# Redesigning a minibinder against a minor tail protein

The target is a minor tail protein, shown here as the chain used for modelling: MTDQPELEFPFHMQLTEPDYDSAKALKDALELLRKDGWGRGKFHDESTGKRDSLGALGAPFGTTRPEAVDYLAYAVRMRDGAPPIPASMDPQRVVINWNDGFRRKFSEVESVFKAAIRYAEGKGVSVRPGR

The binder is a 94-residue minibinder, and its starting sequence is: SEEELTEEQKERRKEKKKLVKKVIKEVLEENDLDVDDVDVEELVIFYEGQNQRLHGNKMLDMSEEELYEDLDFVLADAIEEVKKELKKEKKKKA

The two are predicted to dock like this:
């Protein structure tokens, strides 16, 4: 029996099937963060031009693709050494809590974006470098 | 808003902030961290900001137990980072 409940984990993400629209949204958001600056605490800080992860994905302006947020939250959950996060925690809250971490560095934010992009492209298993 | 805050409402807000600060200290202590290892006032400000972004100002209506559960989640990554830094300091001295 191959049927599984759609609630098994971020169940609507098909980690083996590509979601190229979400991958594009994540890539565009990462480029925007690199270009305009990454920040904490606000979707978009107009005085500095900086955005947080959700702001770069289009929050709160209704341009956010929910699946892109789901991939990013999944990447946050799957970090090496990640503390437990309740499975039912809202994906946006997972992303905000990570982005706004007290000692968060942009390089760590970049890392989860890159992982989320790989997940969205259907590359759920890390490819070993130097094979 | 259209309503002016009464002195009772201002005092309730001050008391709720004190409760949040108390709960933050409890979360730190249960994770074997000294309150001097972090700036607790900055954590209060951080939590107030997150609460506003996600839920409106729900913390005014939360019980102490609800605040503990929420703060345990919100501070988890910060606690792990501080623990890693404390381990590094011990290794340098050894």
């Amino acid at each position: 029996m191959t049927d599984q409940p759609e609630l098994e984990f971020p169940f609507h993400m098909q980690l083996t099937e590509p979601d190229y629209d979400s991958a594009k949204a994540l890539k565009d958001a990462l480029e925007l963060l690199r270009k305009d600056g990454w920040g904490r605490g606000k979707f978009h800080d107009e005085s500095t031009g900086k955005r947080d992860s959700l702001g770069a994905l289009g929050a709160p302006f209704g341009t956010t693709r929910p699946e892109a947020v789901d991939y990013l939250a999944y990447a946050v959950r799957m970090r090496d050494g990640a503390p437990p996060i309740p499975a039912s925690m809202d994906p946006q809250r997972v992303v905000i809590n990570w982005n706004d971490g007290f000692r968060r560095k942009f390089s760590e934010v970049e890392s989860v974006f890159k992982a989320a992009i790989r997940y969205a492209e259907g590359k759920g298993v890390s490819v070993r470098p130097g094979r | 808003s259209e309503e002016e805050l009464t002195e009772e409402q201002k005092e309730r807000r001050k008391e709720k902030k004190k409760l949040v600060k108390k709960v933050i200290k409890e979360v730190l202590e249960e994770n074997d961290l000294d309150v001097d290892d972090v700036d607790v006032e900055e954590l209060v400000i951080f939590y107030e900001g997150q609460n506003q972004r996600l839920h409106g100002n729900k913390m005014l209506d939360m019980s102490e137990e609800e605040l503990y559960e929420d703060l345990d989640f919100v501070l988890a990554d910060a606690i792990e980072e501080v623990k890693k830094e404390l381990k590094k300091e011990k290794k340098k001295k050894a």

Every structure and every effect on binding described here is computed by a prediction model, not measured, and real binding may differ.

## 1. F73E

Does F73E, on the binder's helix 3, improve complementarity at the interface with the target?

Result: No, predicted binding worsens, so the working design remains the starting sequence. Phe73 packs against the target's Ile85, Pro86, Met89, Arg93 and Asn97. With Glu73 the model finds no placement it trusts, so there are no new contacts to read. A likely reason is that a charged side chain is a poor replacement for a large aromatic one among mostly nonpolar neighbours.

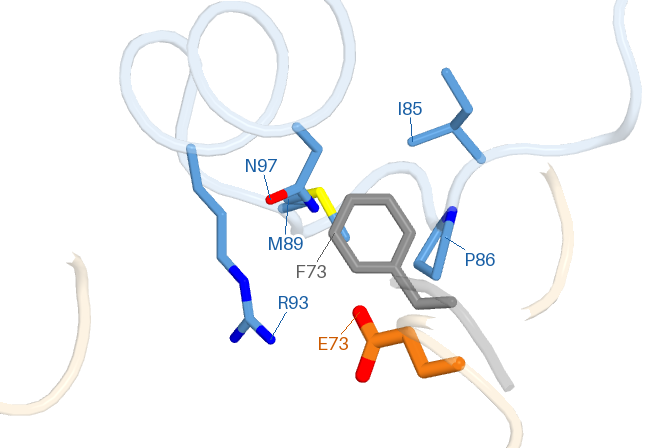
Close-up of F73E, with the old side chain in gray, the new one in orange and the target's Ile85, Pro86, Met89, Arg93 and Asn97 in blue. Throughout, dashed lines are the polar contacts of just the one model drawn; the description keeps to bonds found in a majority of the models.

## 2. D37E/E85S

Does D37E/E85S, pairing a helix 2 mutation with one on helix 3, impair binding of this binder to the target?

Result: No; predicted binding is left intact, and the working design does not change. Binder residue 37 has no lasting contact with the target as either Asp or Glu. Glu85 forms a salt bridge with the target's Arg103, while Ser85 makes a hydrogen bond to that same arginine. The smaller, uncharged side chain still offers Arg103 a polar partner, which may be enough here.

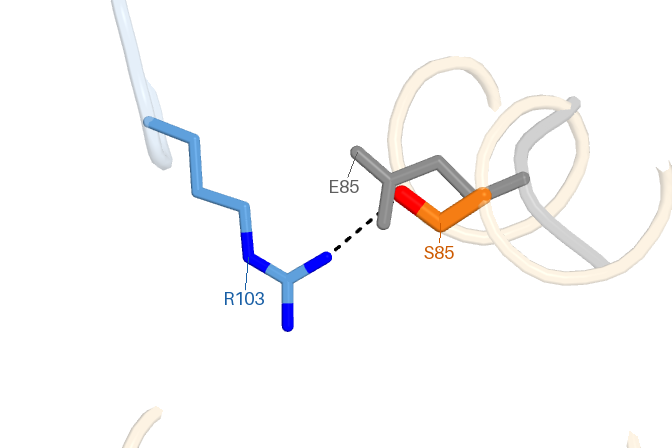
Close-up of E85S beside the target's Arg103.

## 3. L54M/E81R

Does L54M/E81R, one mutation in the loop after helix 2 and one on helix 3, render the binder less effective at binding the target?

Result: No, it is predicted to be more effective, and this variant becomes the working design. Met54 packs on the target's Arg93 and Ile96, just as Leu54 does. Residue 81 changes more. Glu81 sits near the target's Glu108, a like charge, whereas Arg81 forms a salt bridge with Glu108, packs on Arg103 and hydrogen-bonds to the backbone of Phe102, though it also lies near Arg104. Nearby, the binder's Asp77 gains a salt bridge with Arg104 but loses Pro83, Phe46 loses Asp100, and Phe73 loses Arg93. Turning a repulsion into an attraction probably helps, but the two mutations arrive together and their shares can't be separated.

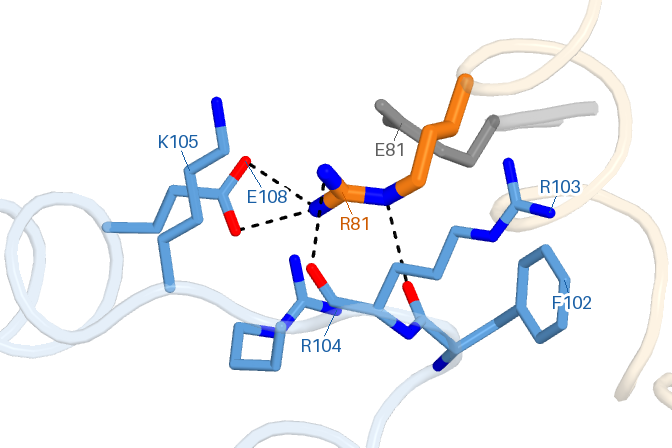
Close-up of E81R with the target's Phe102, Arg103, Arg104, Lys105 and Glu108.

## 4. M54R

Consider M54R, in the same binder loop. Does it raise, lower, or preserve binding to the target?

Result: It lowers predicted binding, and the working design keeps Met54. Met54 packs on the target's Arg93 and Ile96. Arg54 loses that packing and ends up close to Arg93, positive beside positive. That repulsion, along with the lost nonpolar contact, plausibly accounts for the drop.

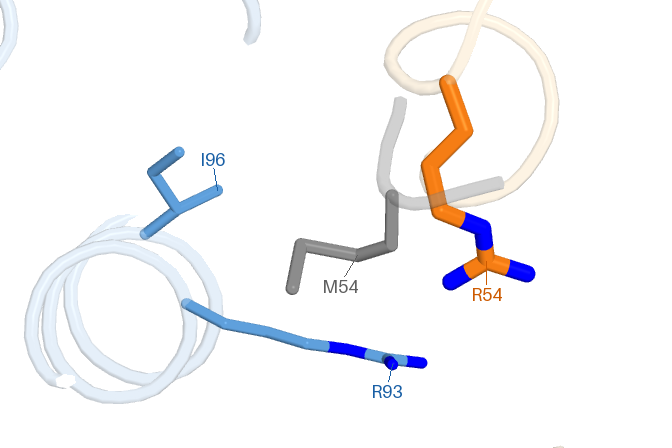
Close-up of M54R with the target's Arg93 and Ile96.

## 5. E85K

Does E85K, on helix 3, improve complementarity at the interface with the target?

Result: No, predicted binding is unchanged, and the working design stays as it is. Glu85 has a salt bridge with the target's Arg103, and Lys85 has no steady contact with the target at all. Losing an attraction might be expected to cost something, so this salt bridge appears to contribute little to the prediction.

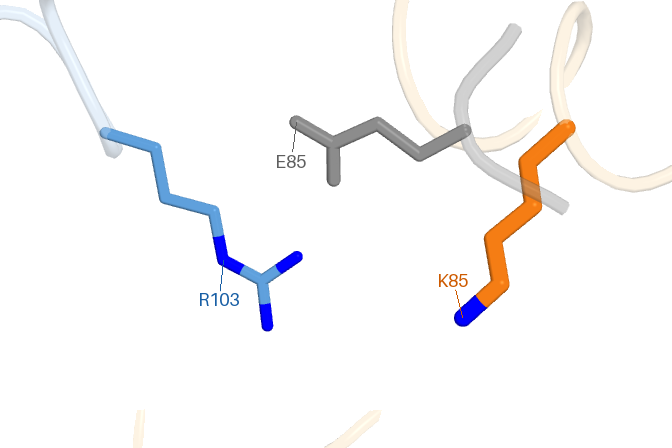
Close-up of E85K beside the target's Arg103.

## 6. Q50R/F73M

Does Q50R/F73M, with one mutation on helix 2 and one on helix 3, impair binding of this binder to the target?

Result: Yes, predicted binding is impaired, and neither mutation is carried forward. Gln50 only grazes the target's Asn97 and Asp100, while Arg50 makes a hydrogen bond to Asn97. Phe73 packs on Pro86, Met89 and Asn97; Met73 keeps the first two and loses Asn97. The loss of the aromatic ring may outweigh the new hydrogen bond, but the pair is not separated, so this remains a guess.

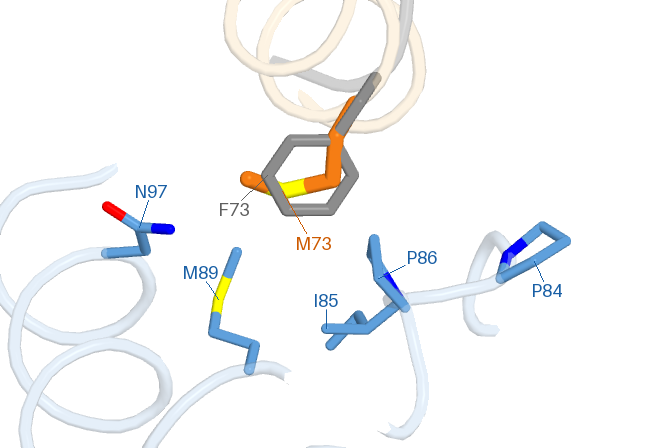
Close-up of F73M with the target's Pro84, Ile85, Pro86, Met89 and Asn97.

## 7. D77F

Does D77F, on helix 3, render the binder less effective at binding the target?

Result: Yes, it is predicted to be less effective, and the working design keeps Asp77. Asp77 forms salt bridges with two target arginines, Arg79 and Arg104. Phe77 instead packs on Val76, Pro83, Ile85, Asn97 and Trp98. Around it, the binder's Glu80 picks up a salt bridge with Arg79, and Val82 now packs on Phe102. Even with all this added contact the prediction falls, perhaps because a neutral ring can't replace a negative charge between two arginines.

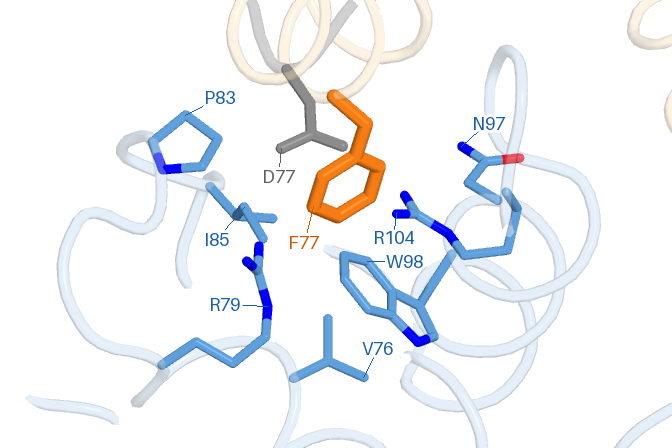
Close-up of D77F with the target's Val76, Arg79, Pro83, Ile85, Asn97, Trp98 and Arg104.

## 8. R81Y

Consider R81Y, on helix 3. Does it raise, lower, or preserve binding to the target?

Result: It preserves predicted binding, and the working design retains Arg81. Tyr81 still packs on the target's Arg103 but gives up the salt bridge with Glu108 and the hydrogen bond to the backbone of Phe102. It also removes a positive charge from beside Arg104, which may offset part of the loss. Elsewhere, the binder's Asp77 gains packing on Pro83 and Phe73 loses Pro86.

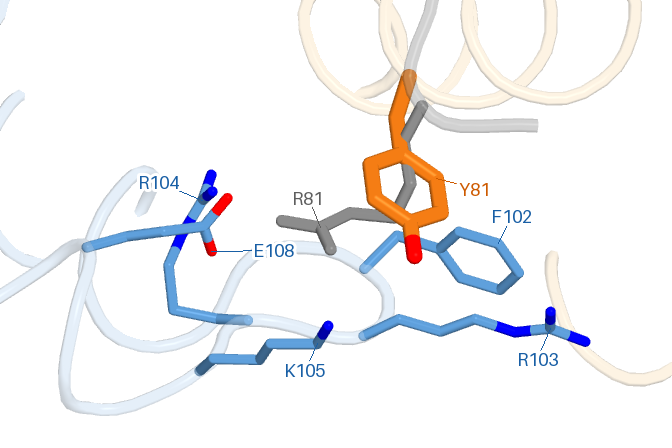
Close-up of R81Y with the target's Phe102, Arg103, Arg104, Lys105 and Glu108.

## 9. A78E/E85A

Does A78E/E85A, both on helix 3, improve complementarity at the interface with the target?

Result: No, predicted binding is unchanged, and the working design stands. Ala78 packs on the target's Phe102; Glu78 keeps that contact and adds a salt bridge with Arg103. Ala85 loses the salt bridge that Glu85 makes with the same arginine. In effect the negative charge moves from one position to the other, which may be why little changes. Other contacts are traded too: Phe46 gains Asp100, Gln50 gains Asn97 and Phe73 gains Arg93, while Glu42 loses Arg103, Leu43 loses Phe102 and Arg81 loses its hydrogen bond to the Phe102 backbone.

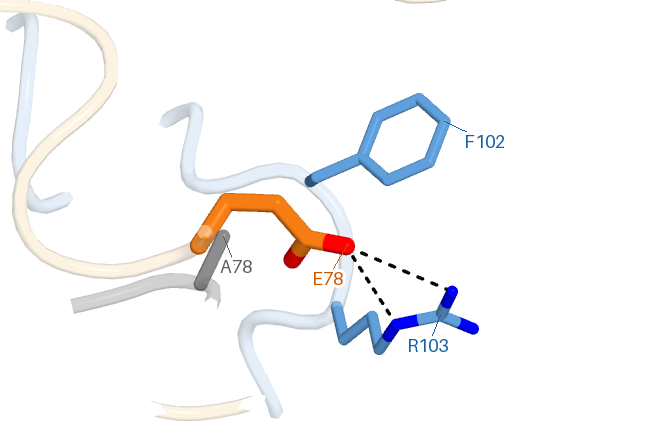
Close-up of A78E with the target's Phe102 and Arg103.

## 10. F46Y/R53H

Does F46Y/R53H, both on helix 2, impair binding of this binder to the target?

Result: Yes, predicted binding is strongly impaired, and both mutations are dropped. Tyr46 packs on the target's Gly101 and Phe102, as Phe46 does. Arg53 packs on Gly41, Lys42 and Ile96 and forms salt bridges with Asp52 and Asp100. His53 keeps the packing but has only hydrogen bonds to the two aspartates. Histidine is usually mostly neutral near physiological pH, so weaker charge pairing is a reasonable suspect, though no variant here tests either mutation alone.

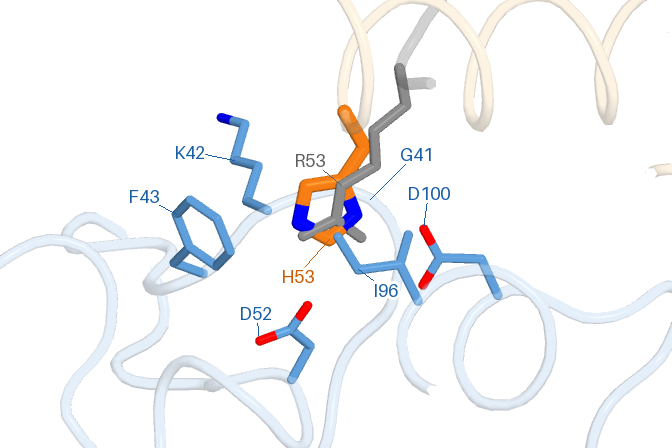
Close-up of R53H with the target's Gly41, Lys42, Phe43, Asp52, Ile96 and Asp100.

## 11. V38A

Does V38A, on helix 2, render the binder less effective at binding the target?

Result: No, it is predicted to be more effective, and Ala38 joins the working design. Neither Val38 nor Ala38 has a steady contact with the target, so any benefit must be indirect. The neighbours do shift: Asp39 now packs on the target's Phe102 and forms a salt bridge with Arg103, Glu42 swaps its salt bridge from Arg103 to Arg40, and Phe46 leaves Gly101 and Phe102. Why a smaller side chain at 38 would bring this about is not clear from the contacts.

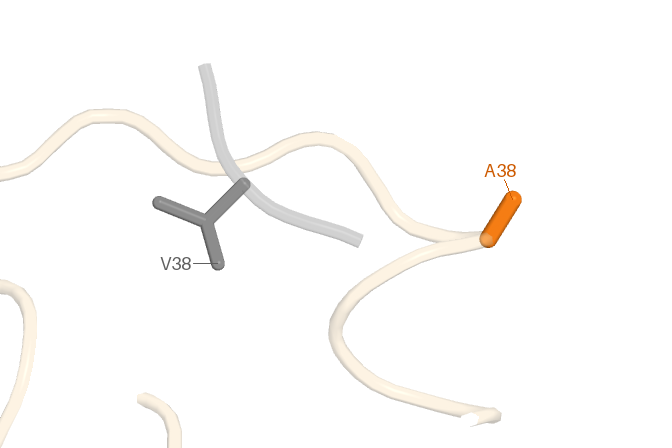
Close-up of V38A, the old binder laid onto the new pose, with no target residue close enough to draw.

## 12. E4D/E80V

Consider E4D/E80V, one mutation near the binder's start and one on helix 3. Does it raise, lower, or preserve binding to the target?

Result: It raises predicted binding, and both mutations enter the working design. Neither position has a steady contact with the target, before or after. The only change in contacts is a loss, with Phe73 no longer packing on Pro86. The contacts therefore don't explain the gain, and nothing shows which mutation matters.

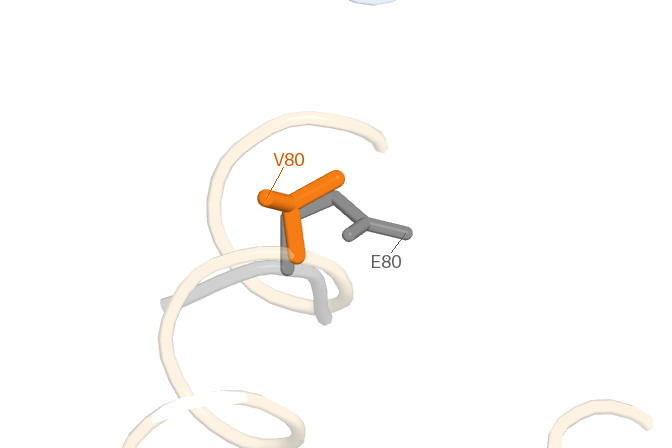
Close-up of E80V, with no target residue close enough to draw.

## 13. F46A/E48D

Does F46A/E48D, both on helix 2, improve complementarity at the interface with the target?

Result: No, predicted binding worsens, and the working design keeps Phe46 and Glu48. Phe46 packs on the target's Arg40, Gly41 and Asp100, while Ala46 is left with a marginal contact to Asp100. Residue 48 has no steady contact in either form. Asp77 gains a salt bridge with Arg104, without rescuing the prediction. Alanine is too small to replace the ring's contacts, a likely cause, although E48D can't be excluded.

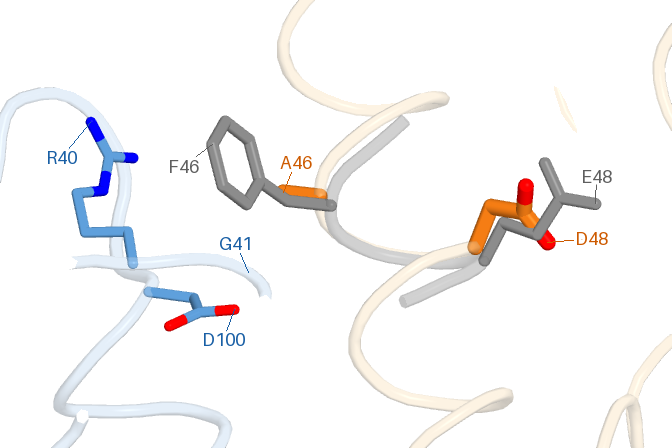
Close-up of F46A/E48D with the target's Arg40, Gly41 and Asp100.

## 14. E48D/D72S

Does E48D/D72S, joining helix 2 and helix 3 mutations, impair binding of this binder to the target?

Result: Yes, predicted binding is impaired, and the working design is kept. Neither residue has a steady contact with the target in either form. Elsewhere, Phe73 gains Pro86 and Arg81 gains packing on Phe102, while Asp77 loses Trp98. These small trades don't account for the result, and the pair alone doesn't show which mutation is responsible.

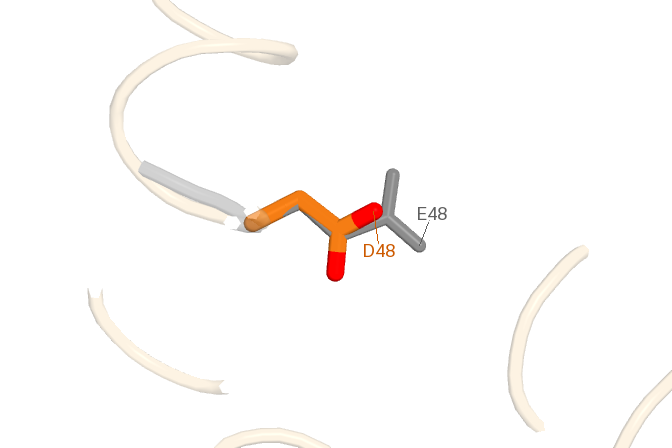
Close-up of E48D, with no target residue close enough to draw.

## 15. D72S

Does D72S, by itself on helix 3, render the binder less effective at binding the target?

Result: Yes, it is predicted to be far less effective, and Asp72 stays in the working design. This single mutation is enough to cause a large predicted loss, though residue 72 has no steady contact with the target as Asp or Ser. Phe73 gains Pro86, but Phe46 loses Arg40 and Gly41, and Gln50 loses Asn97. The effect looks indirect, and the contacts don't reveal its origin.

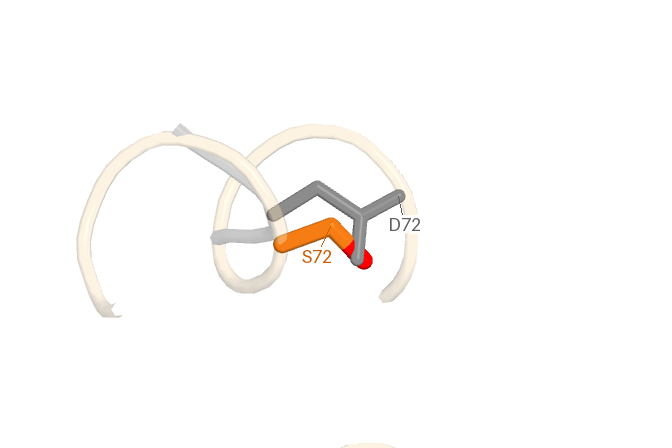
Close-up of D72S, with no target residue close enough to draw.

## 16. D39E/R53E

Consider D39E/R53E, both on helix 2. Does it raise, lower, or preserve binding to the target?

Result: It lowers predicted binding sharply, and the working design is unchanged. Asp39 packs on the target's Phe102 and forms a salt bridge with Arg103. Arg53 packs on Gly41, Lys42, Phe43 and Ile96, hydrogen-bonds to the backbone of Gly41 and forms salt bridges with Asp52 and Asp100. In the variant, the model can't place either residue reliably. D39E keeps its charge, whereas R53E reverses one that faces two aspartates, so R53E is the likelier culprit, though not a proven one.

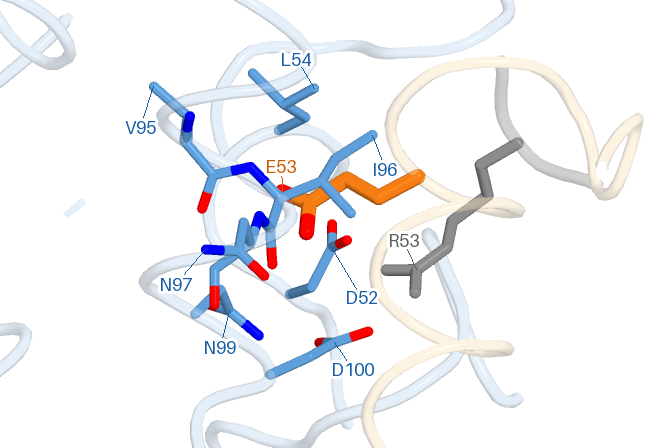
Close-up of R53E, laid onto the earlier design's pose, with the target's Asp52, Leu54, Val95, Ile96, Asn97, Asn99 and Asp100.

## 17. E29K

Does E29K, on helix 1, improve complementarity at the interface with the target?

Result: No, predicted binding is unchanged, and the working design keeps Glu29. Neither Glu29 nor Lys29 has a steady contact with the target. Reversing a charge away from the interface seems to matter little here.

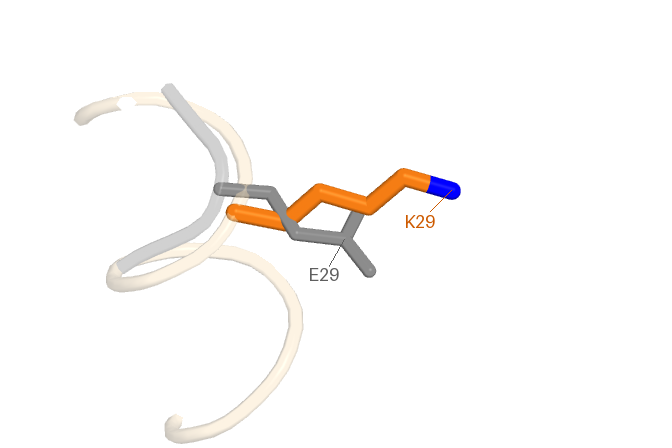
Close-up of E29K, with no target residue close enough to draw.

## The best design

The overall best is the working design reached with E4D/E80V. It carries E4D, V38A, L54M, E80V and E81R, and is predicted to bind far better than the starting sequence: SEEDLTEEQKERRKEKKKLVKKVIKEVLEENDLDVDDADVEELVIFYEGQNQRMHGNKMLDMSEEELYEDLDFVLADAIVRVKKELKKEKKKKA

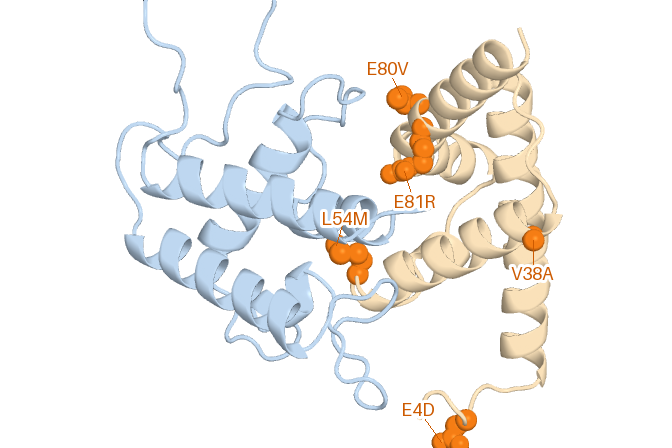
The whole final complex, with the target in pale blue, the binder in pale orange and the side chains that differ from the start as orange spheres.

## What this target wants from a binder

The predictions favor a binder that pairs nonpolar packing with well-placed charges. At 73, they favor a large aromatic: Glu alone does worse, as does Met alongside Q50R. Phe46 also seems worth keeping, since Ala does worse, though only tested with E48D. Position 54 suits an uncharged, nonpolar side chain, because Arg there meets the target's Arg93.

Arg53 faces the target's Asp52 and Asp100, and both variants that replace it fall sharply, each with a second mutation present. Asp77 is best left acidic near the target's arginines; extra aromatic packing doesn't make up for its charge. At 81, Arg and Tyr are predicted to do about equally well, while the original Glu sits beside the target's Glu108.

Position 85 is forgiving: Lys alone is tolerated, as are Ser and Ala in pairs. Contact isn't everything, either. Asp72 touches nothing steadily, yet replacing it with Ser is predicted to be very costly, while V38A helps from a similarly contact-free position. What to avoid, then, is positive charge at 54, negative charge at 53 or 73, and the assumption that a residue away from the target is free to change.